The starting design is an 86-residue minibinder set against a DUF5375 family protein from Pseudomonadota.

Target: MNINNQSCIPLEVRTAVYRRAVAQAYLDNCRETGITLNCNLSELEIAIALELEGAHVREHGTATGMEIACAMLGDMVQPTLLTDKPRLTVLGHIIMGELCQCATAATPTTTLH

Starting design: STEISVENNVIRIKIEVEGEEVSFEIRVTSRKLSDEAAKEVKEFVKREAKEVVREAEKSGSPRTLERLTFRIILKTIRLLKRLLAQ

The predicted pose of the binder on its target:
């Protein structure tokens, strides 16, 4: 393996880092608004992967879809002034809200295919 | 089968399908849920849980119960945020 020719962080790793940051920021936002969820963080990461990343892969194919999903996940979080903890951006709030609706809308009343 | 309770600002959800079980707890700490809000949340979760059981029994995928149950949690949090904003 020629590490010098691939010194950048692999897409797979970057995506996982962003996914976890989004999941943590979502749970932190819930806690800040007075709602504590007793669940495994990895379960939320799985839901993001299946629903958000899966949608992009279905539309654009695996390679392109994962690149788009990774960029989107990165845009869904940003650091705060008080800590280096990720916080949801406006896009992050919109996408997480839509994630719940997308899972419901996966069975529409009208067949689109 | 499903077990759903909303007591003392805590929503407990337990869903069992074909020997697989998931359970979650959502706690509201910002203020007390009114009796009306607690009833609305409980009825909402009951309806969503019936749909999850139906879909999970239809599917053969090992992650279906987990994913669908987490969908209930996200929807319930959204409902709670709306009710608490009133």

The binder's third strand and adjoining loop pair with the target's backbone at G34, T36 and N38. Its second helix lays F70, I73, L74, I77 and L84 on a largely hydrophobic surface, while its R67 forms a salt bridge with target E51. All structures and outcomes here are computed, not measured.

Each step mutates the template, the best design so far. Mutations always name binder residues.

Step 1 is F24W/I77L. F24 rests on target C39, and I77 on target C30 and I35. Is the mutant predicted to attach better?

Result: No, less well, and no reliable pose emerges. Extra bulk or altered branching may spoil the fit, but the two cannot be separated.

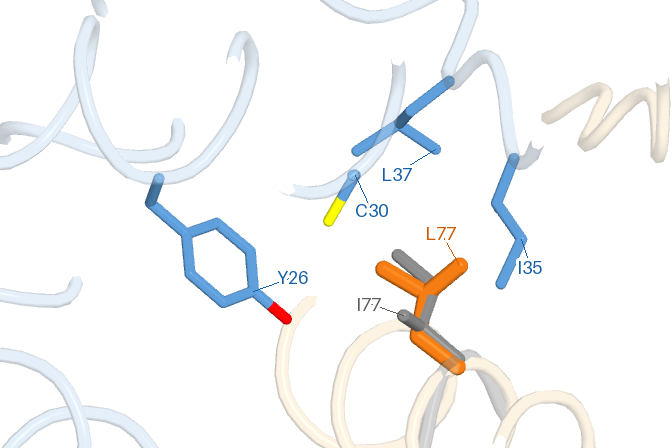
I77L laid onto the earlier pose near target Y26, C30, I35 and L37, with the old side chain gray, the new orange and target residues blue. Only one of the repeated predictions is pictured each time, with dashes for its possible hydrogen bonds; the text follows the consensus of the predictions, so the two can differ.

Step 2 is L74F, in the second helix, where leucine touches target Y26 and L99. What affinity change is expected?

Result: An increase, and L74F enters the template. The ring keeps both partners and adds target L44 and C100, probably filling this hydrophobic patch more fully. Binder R71 also gains a salt bridge to target E51.

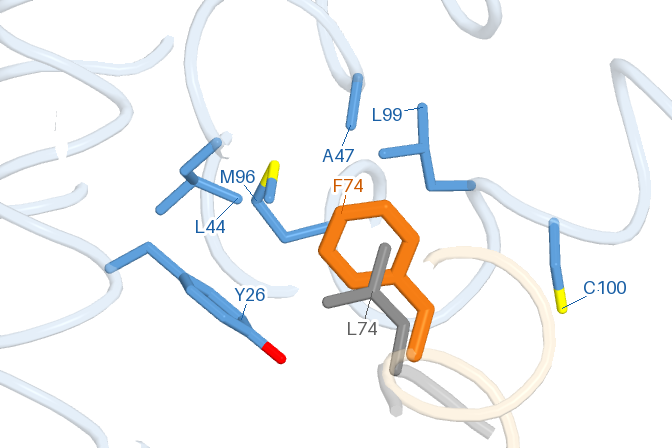
L74F among target Y26, L44, A47, M96, L99 and C100.

Step 3 is R54K/K75R. R54, in the first helix, has no lasting target contact, while K75 lies against target C100. Is binding estimated to strengthen, weaken or hold?

Result: It weakens greatly, and the model finds no dependable pose. Both swaps keep their charge, so side-chain shape may matter, with K75R the likelier cause because it sits at the interface.

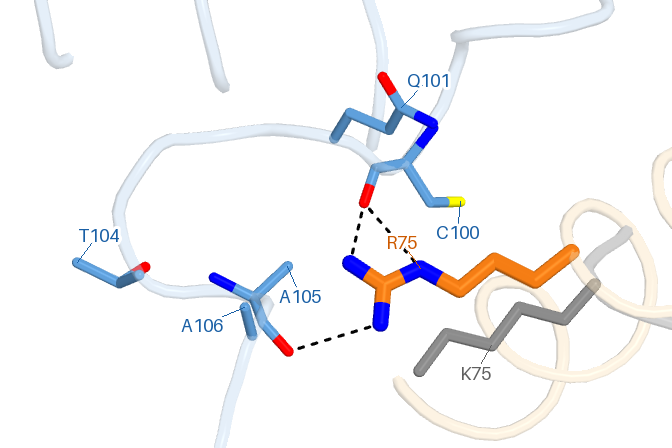
K75R with target C100, Q101, T104, A105 and A106.

Step 4 is F70L. The ring lies against target C39, E43, L44 and A47. Is this variant predicted to bind more strongly?

Result: No, far more weakly, with no trustworthy pose. Leucine is still hydrophobic, so the site seems to need the ring's size and flat face.

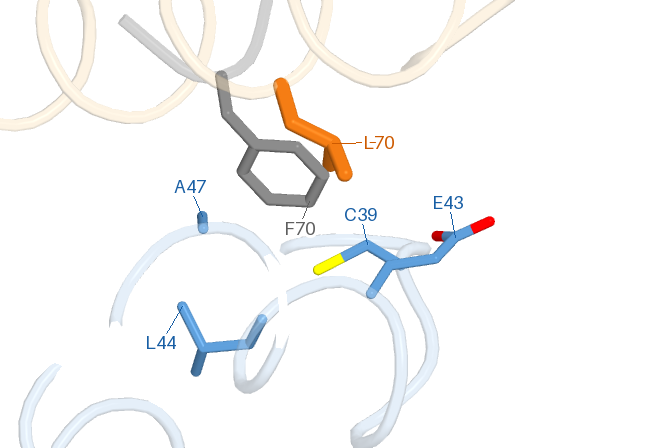
F70L beside target C39, E43, L44 and A47.

Step 5 is E51L/L84E. The binder's own E51, in the first helix, makes no steady contact, and L84 touches target I35. If the template acquires both, which way does predicted binding move?

Result: Sharply downward, and the pose becomes uncertain. A charge against isoleucine is plausibly costly, though E51L may contribute.

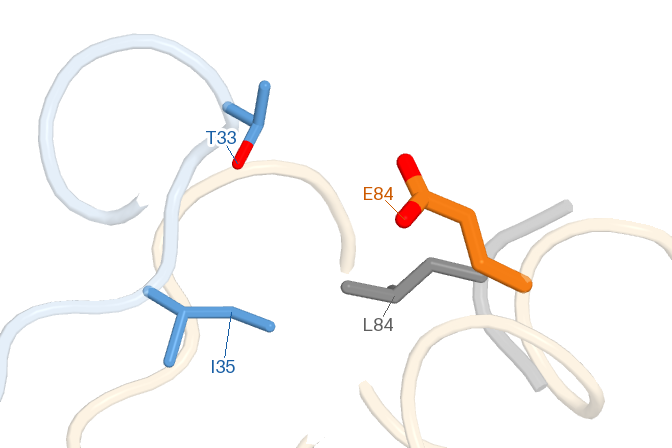
L84E near target T33 and I35.

Step 6 is S23T/K81Q. S23, in the third strand, has no regular partner, while K81 hydrogen-bonds to target N29 and touches I35. Does the modelled binder attach better afterward?

Result: Yes, and both mutations join the template. Q81 hydrogen-bonds to target T33 instead, and T23 still has no partner. The neutral amide may suit this polar edge, but neither mutation can take the credit alone.

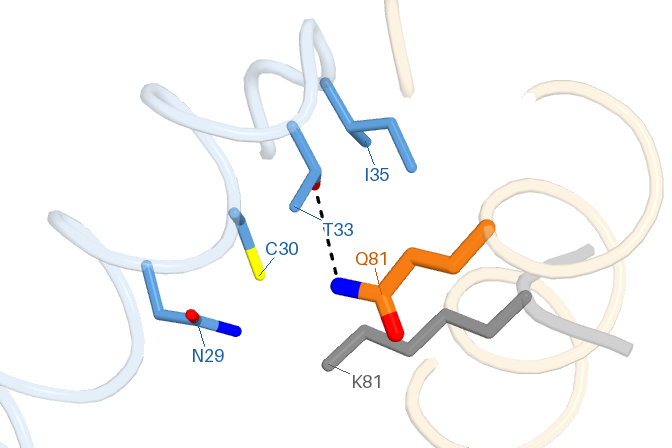
K81Q with target N29, C30, T33 and I35.

Step 7 is S30G/R63Y. S30, in a loop, grazes target T33 and G34, and R63, in the second helix, grazes target L50. What is the expected change in affinity?

Result: None to speak of, so the template stays. Y63 settles on L50 while G30 loses touch, so the effects may be small or may cancel.

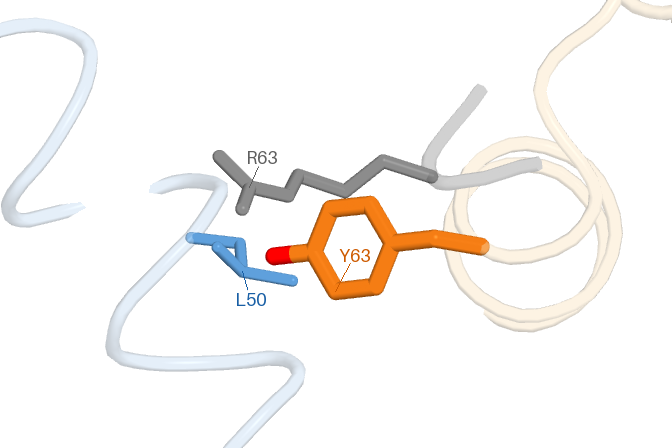
R63Y beside target L50.

Step 8 is R54K/I73V. R54 has no steady partner, and I73 rests on target L37. By the best estimate, does this strengthen, weaken or preserve binding?

Result: It preserves binding, and the template is unchanged. The shorter valine still reaches L37, and K54 stays out of contact. Tolerance of R54K here points further toward K75R as the trouble in step 3.

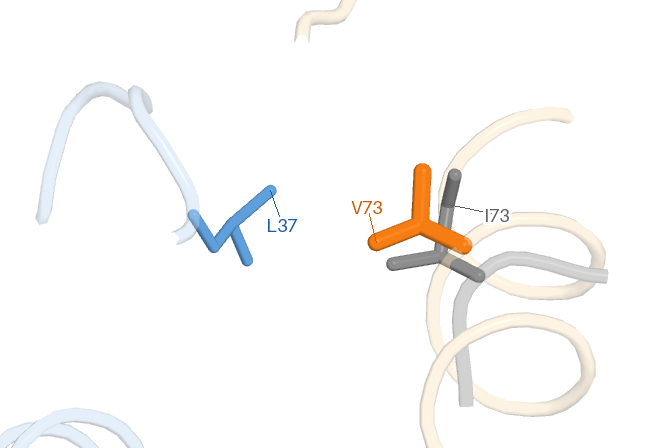
I73V against target L37.

Step 9 is R27K, in the third strand, where the backbone hydrogen-bonds to that of target T36. Is stronger binding predicted?

Result: No, it appears comparable and is not adopted. K27 keeps the bond, as suits a contact that does not use the side chain.

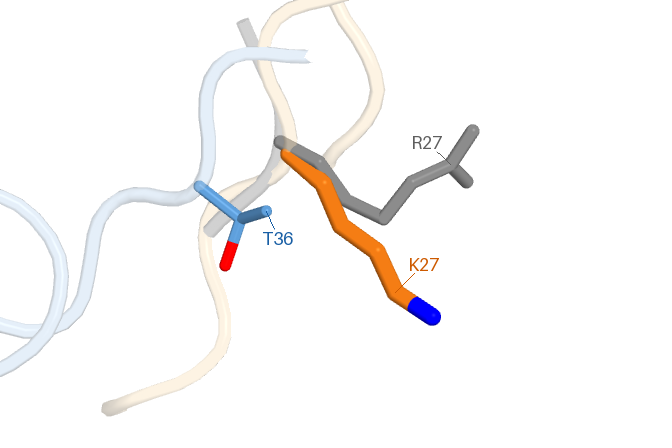
R27K beside target T36.

Step 10 is K42E, a charge reversal at a first-helix position with no lasting target contact. Which way would computed binding move?

Result: Probably nowhere, and K42 stays. The glutamate finds no partner either, which likely explains the indifference.

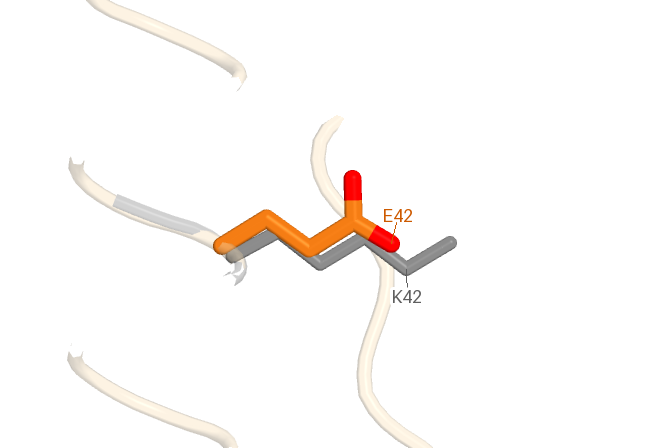
K42E, with no target residue close enough to draw.

Step 11 is Q81K, restoring lysine where glutamine hydrogen-bonds to target T33. Is the binder predicted to attach better?

Result: No, about as before, so Q81 remains. Lysine bonds to target N29 again. Either polar side chain seems to serve, which cautions against crediting step 6 to glutamine alone.

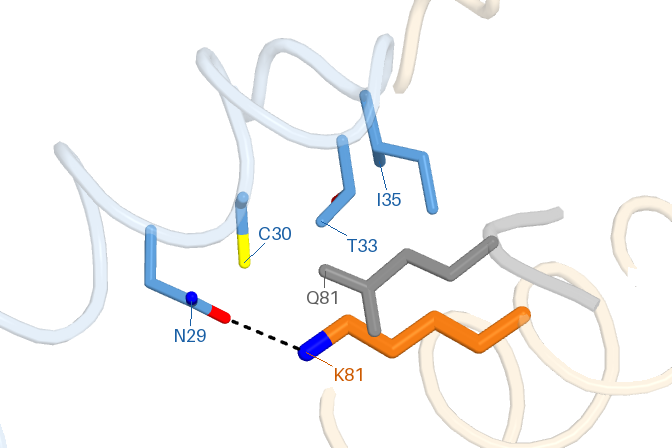
Q81K with target N29, C30, T33 and I35.

Step 12 is F70K/R78N. F70 covers target E43, L44 and A47, while R78 touches target G97 and hydrogen-bonds to its backbone. What affinity change is expected?

Result: A large decrease, with no credible pose. Losing the ring could be enough, as in step 4, although the shorter asparagine may also forfeit the G97 bond.

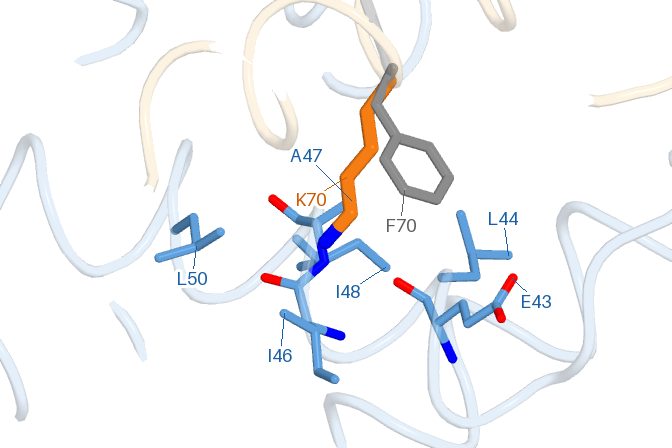
F70K laid onto the earlier pose near target E43, L44, I46, A47, I48 and L50.

Step 13 is F24L/K75Y. F24 now only brushes target L37, N38 and C39, while K75 touches target C100 and hydrogen-bonds to its backbone. Is binding estimated to strengthen, weaken or hold?

Result: It weakens. L24 brushes only N38, Y75 shifts to target Q101 without the hydrogen bond, and binder R71 loses its salt bridge. Those polar losses may explain the drop, though neither mutation is isolated.

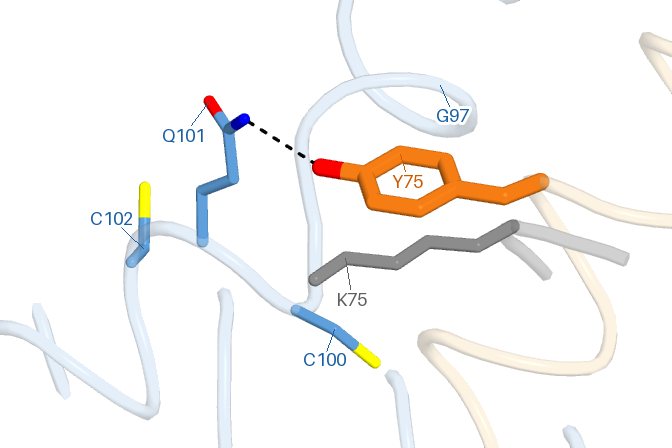
K75Y with target G97, C100, Q101 and C102.

Step 14 is R71K/L80R, both in the second helix. R71 pairs with target E51 and touches C100, and L80 lies on target I35. Is this variant predicted to bind more strongly?

Result: No, much more weakly, and no pose is convincing. Lysine may bridge to E51 less well, or arginine may sit badly on the hydrophobic I35.

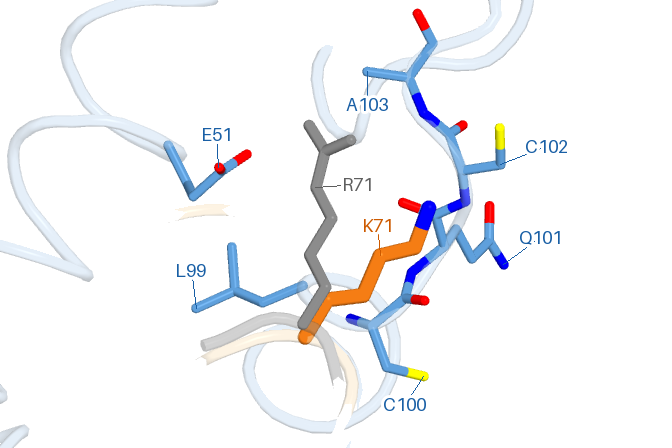
R71K laid onto the earlier pose near target E51, L99, C100, Q101, C102 and A103.

Step 15 is F74L. The ring currently contacts target Y26, L44, M96 and L99. If the template takes leucine back, where does predicted binding go?

Result: Downward, most likely. Leucine touches target Y26, L99 and C100 but misses L44 and M96, and binder I77 loses target L37. Together with step 2, this suggests that the patch rewards the larger ring.

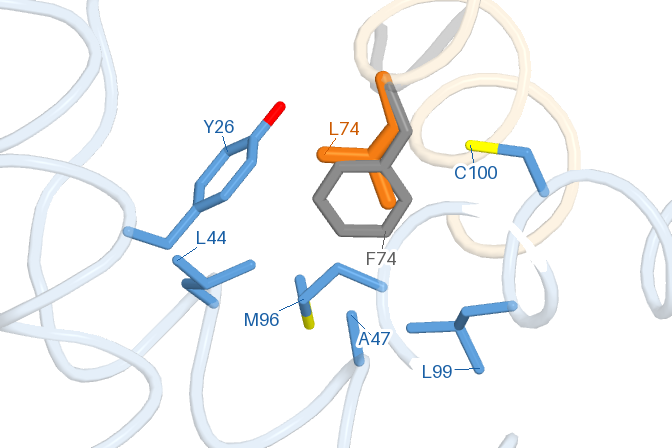
F74L among target Y26, L44, A47, M96, L99 and C100.

Step 16 is F24A/I72L. F24 skims target L37, N38 and C39, and I72, in the second helix, has no steady partner. Does the modelled binder attach better?

Result: Yes, far better, and both mutations enter the template. Their own contacts hardly change and do not explain the gain. Elsewhere, binder E48 hydrogen-bonds to target T104, binder E55 touches target A105, and binder R71 bonds to the backbone of target A103. Repacking within the binder may let it engage this loop, but either mutation could be responsible.

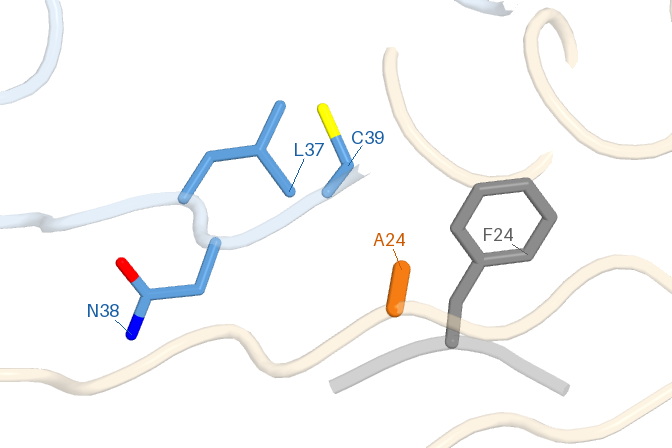
F24A beside target L37, N38 and C39.

Step 17 is I73V/Q81K. I73 rests on target L37, and Q81 touches and hydrogen-bonds to target T33. What is the expected affinity change?

Result: A decrease. V73 keeps L37, but K81 trades T33 for contact with target I35, and the binder's first helix loses target T104 and A105. Both mutations were tolerated in separate steps, so the cost may come from combining them or from the changed template.

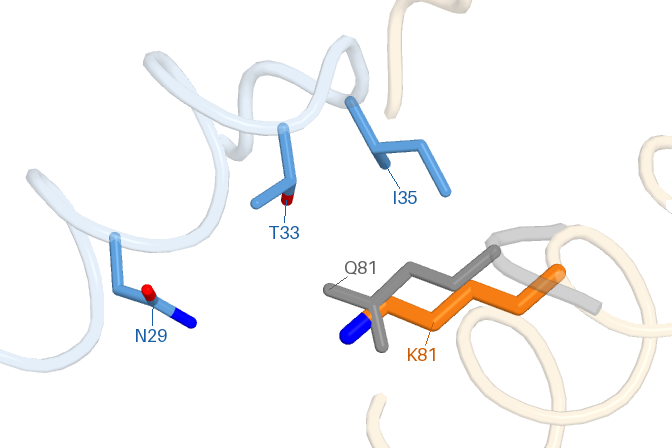
Q81K with target N29, T33 and I35.

The best design comes from step 16. It carries S23T/F24A/I72L/L74F/K81Q and is predicted to bind far better than the start, with a confidently modelled interface.

Final design: STEISVENNVIRIKIEVEGEEVTAEIRVTSRKLSDEAAKEVKEFVKREAKEVVREAEKSGSPRTLERLTFRLIFKTIRLLQRLLAQ

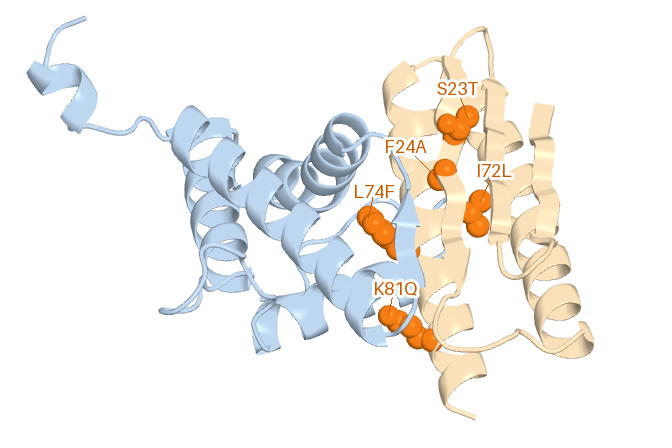
The final complex, target pale blue and binder pale orange, with side chains that differ from the start as orange spheres.

The predictions favor a binder that pairs its backbone at positions 25, 27 and 29 with target N38, T36 and G34, and presents two aromatic rings: F70 over target L44 and A47, and F74 against target Y26, L44 and M96. Leucine is poorer at both. Around them, the favored design keeps aliphatic side chains at 73, 77, 80 and 84, near target I35 and L37, and a polar one at 81, by target T33. Its R71 pairs with target E51 and, with binder K75, E48 and E55, holds the target loop from C102 to A106.

On evidence from paired mutations only, the predictions also favor alanine at 24 with leucine at 72, and argue against replacing R71 or K75 or putting charges at 70, 80 or 84.